Mutations in a nanobody designed against a bacterial putative pre-16S rRNA nuclease

Target, a putative pre-16S rRNA nuclease or one domain of it: MLQLRVFGVDLGKKRIGAAVMDLEIGLPRPLPAINALGSLAKDAAQVAHLARIEQASAVVLGLPLMEGEETRMSSVVRRFGAEVEALGFPVRYVDESLTSAAAESAMFAAGLKSSERKKRLDSESACQILLRFKESHGE

Starting nanobody (VHH): QVQLVESGGGLVQAGGSLRLSCAASGSTIGGYLVGWYRQAPGKQRELVAAIDHLGRTGYADSVKGRFTLSRDNAKNTVYLQMNSLKPEDTAVYYCNVLSPDSYWGQGTQVTVSS

Co-folded model of the target and the binder:
Amino acid sequence: MLQLRVFGVDLGKKRIGAAVMDLEIGLPRPLPAINALGSLAKDAAQVAHLARIEQASAVVLGLPLMEGEETRMSSVVRRFGAEVEALGFPVRYVDESLTSAAAESAMFAAGLKSSERKKRLDSESACQILLRFKESHGE
Amino acid sequence: QVQLVESGGGLVQAGGSLRLSCAASGSTIGGYLVGWYRQAPGKQRELVAAIDHLGRTGYADSVKGRFTLSRDNAKNTVYLQMNSLKPEDTAVYYCNVLSPDSYWGQGTQVTVSS
């Protein structure tokens, strides 16, 4: 039986934020952040491997937009997405404007101290990307 | 690491209600995404409800509208209110945080008779 589970990614230069969401539940679960290997192809292989372990059917990438416009980093994310698609995962994109701020705000409101917020920011940003994906694709 | 203990299970007739508790020790539970899972005999453990650090909730379709999560930060506890219980809800219920080093507790048995 197909059960829709999506793997969320916040692509960064040194760290890659990761989360998984069962669409039936509609809440993301953060995963340990992944260390970037300095190559989009190698990083896509890491993401595809984990997405396969989590039995995700698609990968959701955050697009870093500035006032609704794509940036140079958006081009990097799209090239990364192409690498992930080549490894067998459909890719969806969501606007990640302010997702790091939303992640920081959410962790602050939950009482996490500054040092803990820094540690979790990448994967909490991936959670925000998945929440945004849910909002744009249904109630 | 936060340690979680489940309680509140029991035997109830179909259509009845139970409230499960997930009590935390060592750390505040409010900083965590907490899931309620259930496992019936011979089946895989499944996530049925979750509450995050913002109080956002999510439910599996099989329990949506019947189960409600809430959090009481003063008591460091997450509650699962289960209404309109059905025999297919019979399982051992576990709560757990979504973190790398969490451990499964003993759970609490819920048995719904017809």
């Amino acid at each position: 039986m197909l059960q829709l589970r999506v793997f969320g990614v916040d692509l960064g230069k040194k760290r890659i934020g990761a989360a998984v969401m069962d669409l039936e539940i509609g809440l993301p679960r953060p995963l340990p952040a992944i260390n970037a290997l300095g190559s989009l192809a190698k990083d896509a292989a890491q993401v595809a491997h984990l997405a396969r372990i989590e039995q995700a059917s698609a990968v959701v990438l955050g697009l870093p937009l500035m006032e609704g416009e794509e940036t140079r980093m958006s081009s990097v994310v799209r090239r990364f997405g192409a690498e992930v698609e080549a490894l067998g995962f459909p890719v969806r994109y969501v606007d990640e404007s302010l997702t790091s701020a939303a992640a920081e705000s959410a962790m602050f409101a939950a009482g996490l101290k500054s040092s803990e917020r820094k540690k979790r920011l990448d994967s909490e940003s991936a959670c925000q990307i998945l929440l945004r994906f849910k909002e744009s694709h249904g109630e | 690491q936060v340690q979680l203990v489940e309680s509140g299970g029991g035997l109830v007739q179909a259509g009845g209600s139970l409230r499960l508790s997930c009590a935390a020790s060592g750390s505040t539970i409010g900083g965590y995404l907490v899931g309620w899972y259930r496992q019936a005999p011979g089946k895989q453990r499944e996530l049925v409800a979750a509450i995050d650090h913002l109080g956002r909730t999510g439910y599996a379709d099989s329990v949506k509208g019947r189960f409600t999560l809430s959090r009481d930060n003063a008591k460091n506890t997450v509650y699962l209110q289960m209404n309109s219980l059905k025999p297919e809800d019979t399982a051992v219920y576990y709560c757990n945080v979504l973190s790398p080093d969490s451990y499964w507790g003993q759970g609490t048995q819920v048995t719904v008779s017809s």

The site on the target joins a loop containing Glu24, Ile25, Leu27 and Arg29 to a helical surface containing Ala106, Ala110 and Glu124. At the start, binder Leu33 and Leu98 rest on target Arg29, while framework residues Leu47 and Asp61 meet target Ile25 and Glu24, respectively. Binder His53 and Leu54 face the helices.

Both chains are numbered sequentially, without an antibody scheme. All structures and outcomes here are computed, and none is measured. Each round mutates the parent, meaning the best binder so far.

Round 1 introduces p.Leu33Glu in CDR1 and scores level with the parent, which is retained. Glutamate lies against target Arg29 as leucine does, and binder Leu47 and Asp52 gain contacts with target Gln3 and Leu27, respectively. An opposite charge beside the arginine brings no evident advantage.

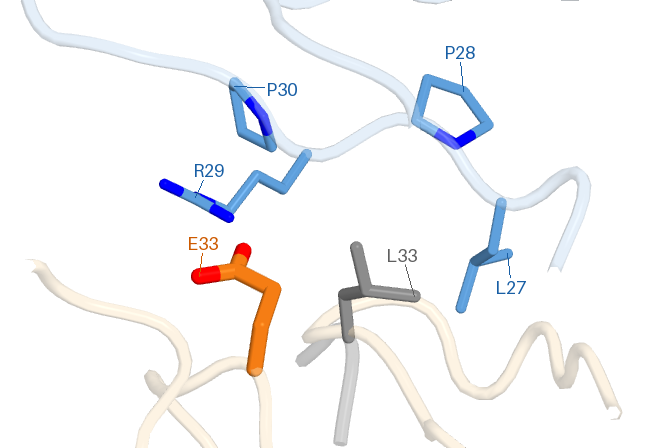
Mutation p.Leu33Glu, with the old side chain gray, the new one orange, and target Leu27, Pro28, Arg29 and Pro30 blue. These views use one predicted model apiece and draw its polar contacts as dashes; some don't hold up in repeat predictions, and the text doesn't count them.

In round 2, p.Arg56Lys in CDR2 weakens the modelled interaction. Arginine only grazes target Leu27, Gln128 and Leu131, yet the lysine variant cannot be placed with confidence. Positive charge alone seems insufficient here.

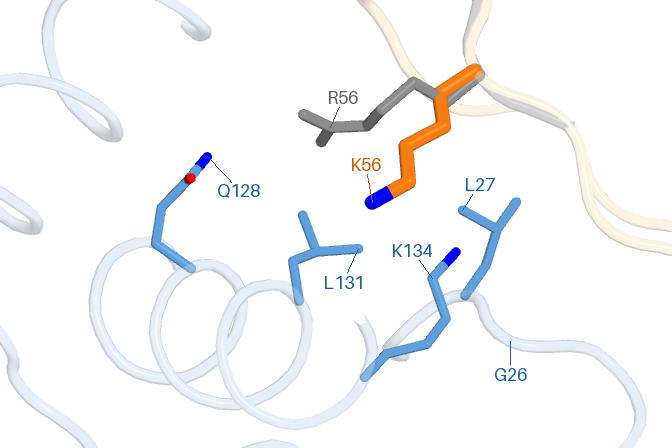
Mutation p.Arg56Lys, laid onto the parent's pose near target Leu27, Gln128 and Leu131.

Round 3 tries p.Arg56Trp, which scores below the parent. The same light contacts give way to an uncertain pose, so a broad aromatic ring does not replace arginine either.

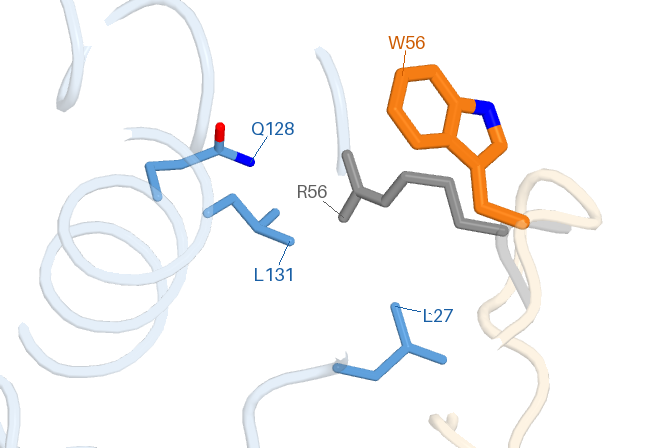
Mutation p.Arg56Trp, overlaid on the parent's pose beside target Leu27, Gln128 and Leu131.

With p.Asp52Met in CDR2, the round 4 variant is less likely to bind, by the model. Aspartate just brushes target Leu27. Methionine might seem a natural partner for leucine, but no reliable pose emerges.

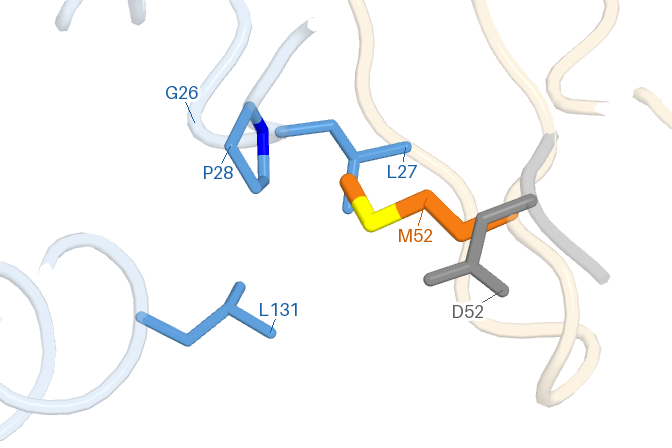
Mutation p.Asp52Met, set on the parent's pose near target Leu27, Pro28 and Leu131.

Round 5 makes p.Tyr59Pro at the end of CDR2, and the modelled interaction gets stronger. Tyrosine skims target Glu24 and Ile25, whereas proline has no lasting contact. Binder Arg56 now packs against target Leu131. Proline restricts the backbone and may act indirectly, though the contacts do not establish this. The mutation is carried forward.

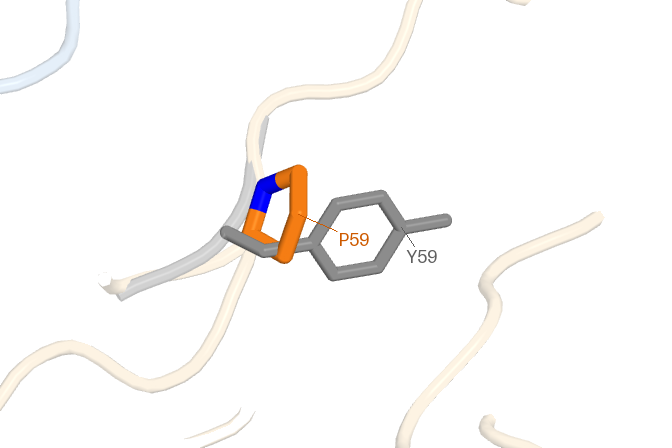
Mutation p.Tyr59Pro, with the old binder laid onto the new pose and no target residue close enough to draw.

Round 6 combines p.Asp52Ser and p.Leu54Thr in CDR2 and scores far below the new parent. In that parent, Asp52 lies against target Leu27, and Leu54 spans target Ala106, Met107, Ala110 and Glu124. The variant has no dependable pose. A smaller, polar threonine plausibly covers this largely nonpolar patch poorly, but the two effects cannot be separated.

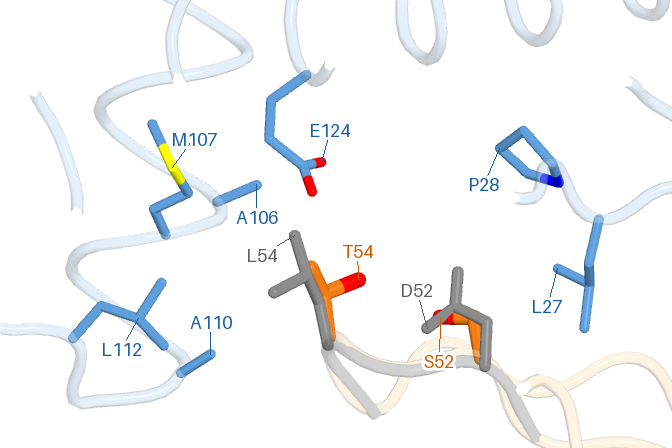
Mutations p.Asp52Ser and p.Leu54Thr on the parent's pose, with target Leu27, Ala106, Met107, Ala110 and Glu124.

In round 7, p.Gly31Tyr in CDR1 leaves the modelled interaction essentially unchanged. Glycine has no steady partner, while tyrosine rests on target Arg120 and hydrogen-bonds to it. The added contact is not enough in this parent, and the mutation is set aside.

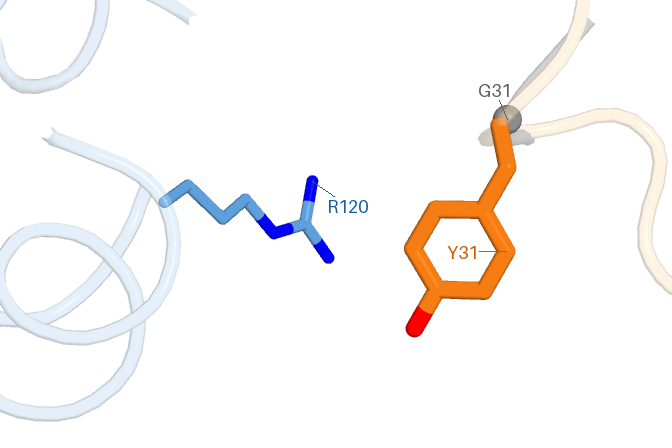
Mutation p.Gly31Tyr beside target Arg120.

Round 8, p.His53Ser in CDR2, scores below the parent. Histidine fits against target Pro30 and Glu124 and hydrogen-bonds to the glutamate. Serine keeps none of this, probably because it is too short.

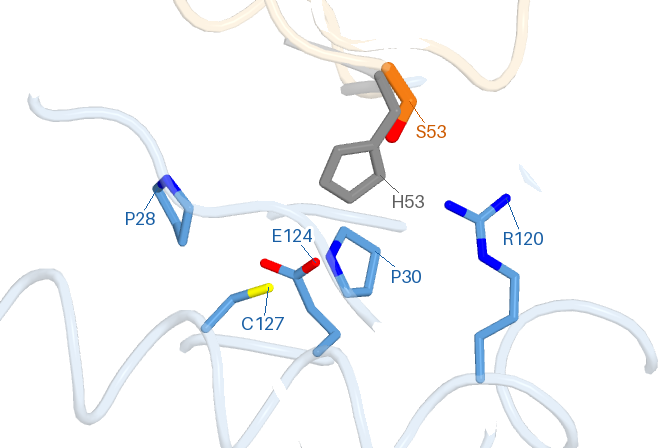
Mutation p.His53Ser among target Pro28, Pro30, Arg120, Glu124 and Cys127.

Round 9 brings p.Asp52Tyr, and the modelled interaction becomes much weaker. Aspartate's contact with target Leu27 gives way to a complex that cannot be confidently placed. The ring may be too bulky for the space beside the target loop.

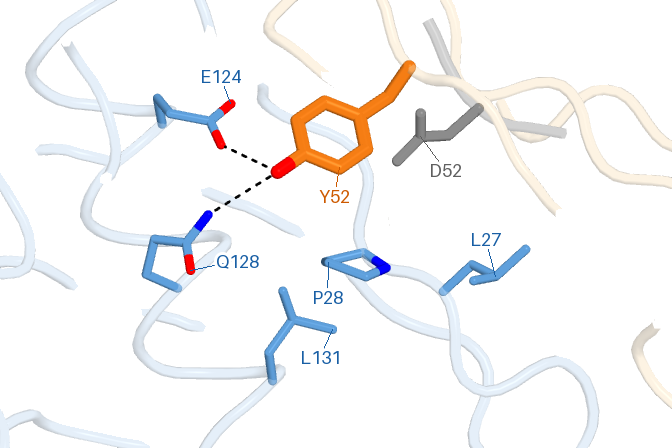
Mutation p.Asp52Tyr with target Leu27, Pro28, Glu124, Gln128 and Leu131.

After p.Leu33Val in round 10, the nanobody is more likely to bind, by the model. In the current parent, Leu33 touches only target Leu27, whereas valine meets both Leu27 and Arg29. Binder Tyr32 also gains target Arg29, and binder Pro100 reaches target Glu54, although binder Arg56 leaves target Leu131. The shorter, branched side chain may let CDR1 and CDR3 settle closer. This variant becomes the parent.

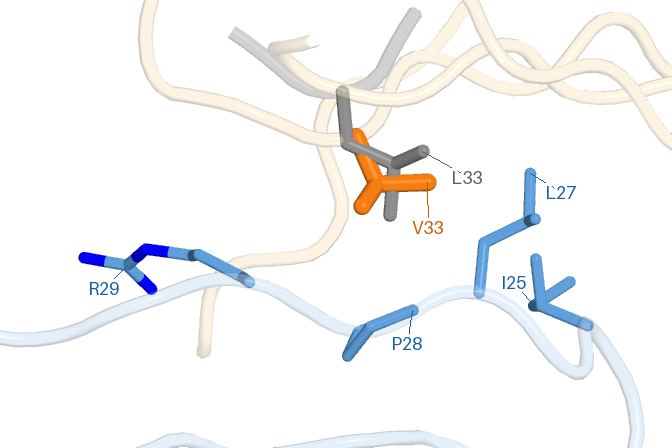
Mutation p.Leu33Val facing target Ile25, Leu27, Pro28 and Arg29.

Round 11 tests p.Asp52Asn, which scores far below the parent. Aspartate sits against target Leu27, while the similarly sized but neutral asparagine yields no trustworthy pose. Bulk therefore cannot explain every loss here. All the replacements remove the carboxylate, suggesting that it matters, although no salt bridge to the target explains why.

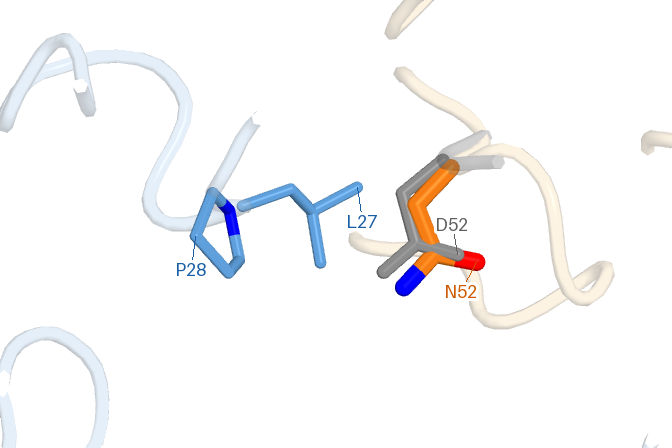
Mutation p.Asp52Asn, superposed on the parent's pose by target Leu27 and Pro28.

With p.His53Phe in round 12, binding is much less likely, by the model. Phenylalanine cannot make histidine's hydrogen bond to target Glu124, and it lies on target Leu112 and Arg120 in a shifted pose. Binder Tyr32, Val33 and Leu98 lose target Arg29, Leu27 and Ile25, respectively. Leu98 moves to target Arg29, and binder Arg56 gains target Leu131 and a salt bridge to Glu124, but these do not compensate. Together with the serine result, this suggests that position 53 needs both reach and polarity.

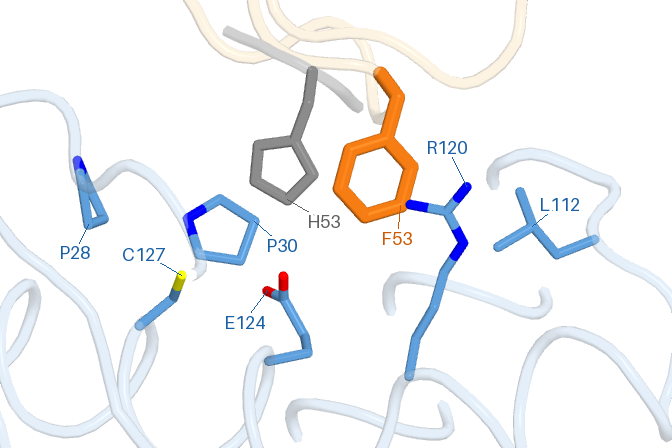
Mutation p.His53Phe among target Pro30, Leu112, Arg120 and Glu124.

Round 13 pairs p.Gly31Tyr in CDR1 with p.Leu98Ser in CDR3 and scores above the parent. Glycine only skims target Arg29 and Pro30, while tyrosine again packs against target Arg120 with a hydrogen bond. Serine trades leucine's packing on target Ile25 for glancing contact with Asp22, Ile25 and Arg29, and binder Val33 takes up Ile25. Tyrosine alone makes no difference in an earlier parent and serine is not tested alone, so neither can be given the credit. Both are kept.

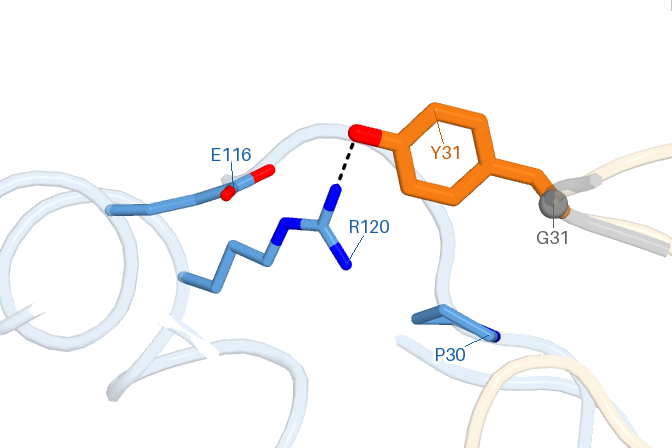
Mutation p.Gly31Tyr near target Pro30, Glu116 and Arg120.

In round 14, p.Val33Leu restores the starting residue, and the modelled interaction gets far weaker. Valine touches target Ile25 and Leu27, but leucine keeps only Leu27. Binder Tyr32 loses target Arg29, and binder Pro100 loses target Glu54 and Gln55. This roughly mirrors round 10 and supports the inference that a compact residue here helps its neighbors reach the target.

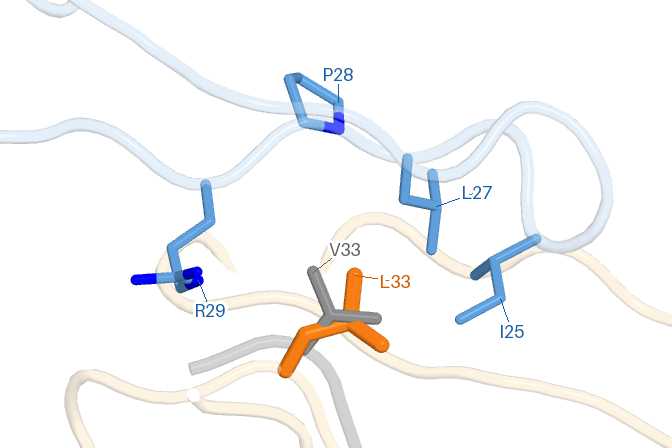
Mutation p.Val33Leu against target Ile25, Leu27, Pro28 and Arg29.

Round 15 makes p.Ser98Gly and scores below the parent. Serine's faint contacts with target Asp22, Ile25 and Arg29 are exchanged for a backbone hydrogen bond to Arg29. The contacts do not explain the decline, though glycine may loosen CDR3.

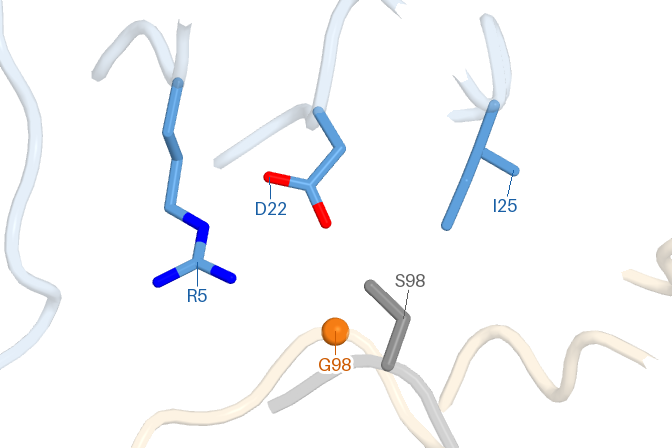
Mutation p.Ser98Gly near target Arg5, Asp22 and Ile25.

Carrying p.Pro100Leu in CDR3, the round 16 variant is less likely to bind, by the model. Leucine rests on target Glu54 and Gln55 as proline does, but binder Val33 loses target Ile25. Proline's rigid ring may support a loop shape that matters beyond its own contacts.

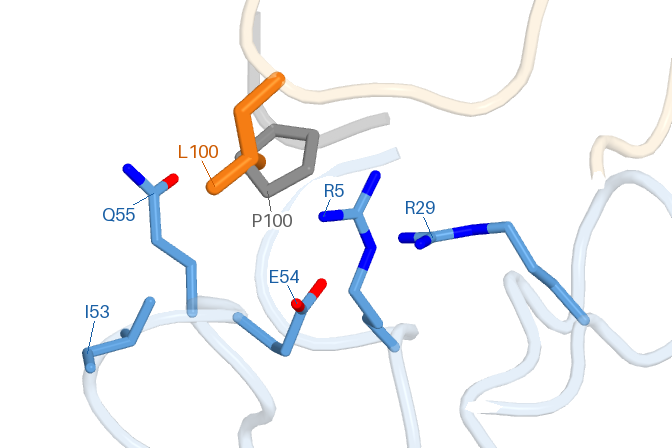
Mutation p.Pro100Leu beside target Arg29, Ile53, Glu54 and Gln55.

Round 17 joins p.Tyr31Gly with p.Pro100Phe, and the modelled interaction weakens. Glycine gives up target Arg120 and hardly reaches Arg29. Phenylalanine loses target Glu54 and Gln55 without finding another steady partner. A new hydrogen bond from binder Ser99 to target Arg29 does not offset these losses, and either mutation could be responsible.

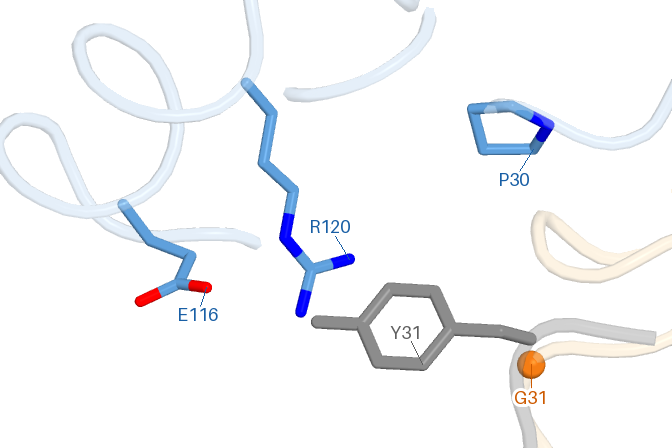
Mutation p.Tyr31Gly with target Pro30, Glu116 and Arg120.

The best design overall comes from round 13. It carries p.Gly31Tyr, p.Leu33Val, p.Tyr59Pro and p.Leu98Ser, scores far above the starting nanobody, and has a confidently predicted interface.

Final nanobody: QVQLVESGGGLVQAGGSLRLSCAASGSTIGYYVVGWYRQAPGKQRELVAAIDHLGRTGPADSVKGRFTLSRDNAKNTVYLQMNSLKPEDTAVYYCNVSSPDSYWGQGTQVTVSS

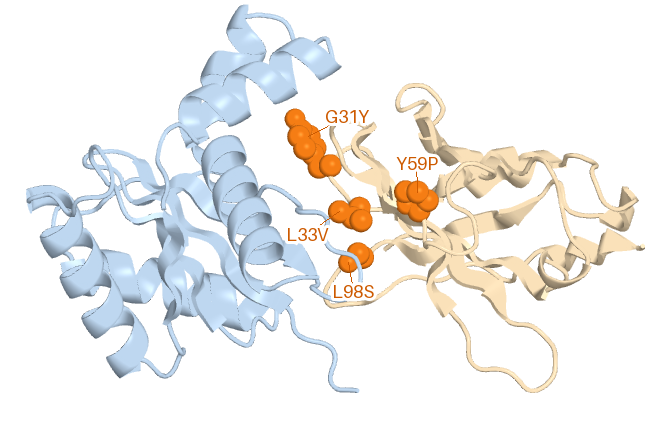
The final complex, with the target pale blue, the binder pale orange, and side chains that differ from the start as orange spheres.

On this target, the predictions favor a binder that preserves Asp52, His53 and Leu54 in CDR2. These supply a short acidic side chain beside target Leu27, a polar ring that hydrogen-bonds to target Glu124 and the Pro28 backbone, and a hydrophobic cover for target Ala106, Met107, Ala110 and Leu112. In CDR1, they favor a compact, nonpolar Val33 on target Ile25 and Leu27, with binder Tyr32 against target Arg29. Binder Tyr31 on target Arg120 is favored in combination with a small, polar Ser98. Proline suits binder position 100, against target Glu54 and Gln55, and position 59, without direct contact.

The predictions argue against replacing binder Asp52, even with asparagine, and against serine or phenylalanine at 53, lysine or tryptophan at 56, leucine at 33, glycine at 98, and a larger hydrophobic residue at 100. An extra hydrogen bond or salt bridge does not by itself improve predicted binding, especially when packing along the target loop is lost.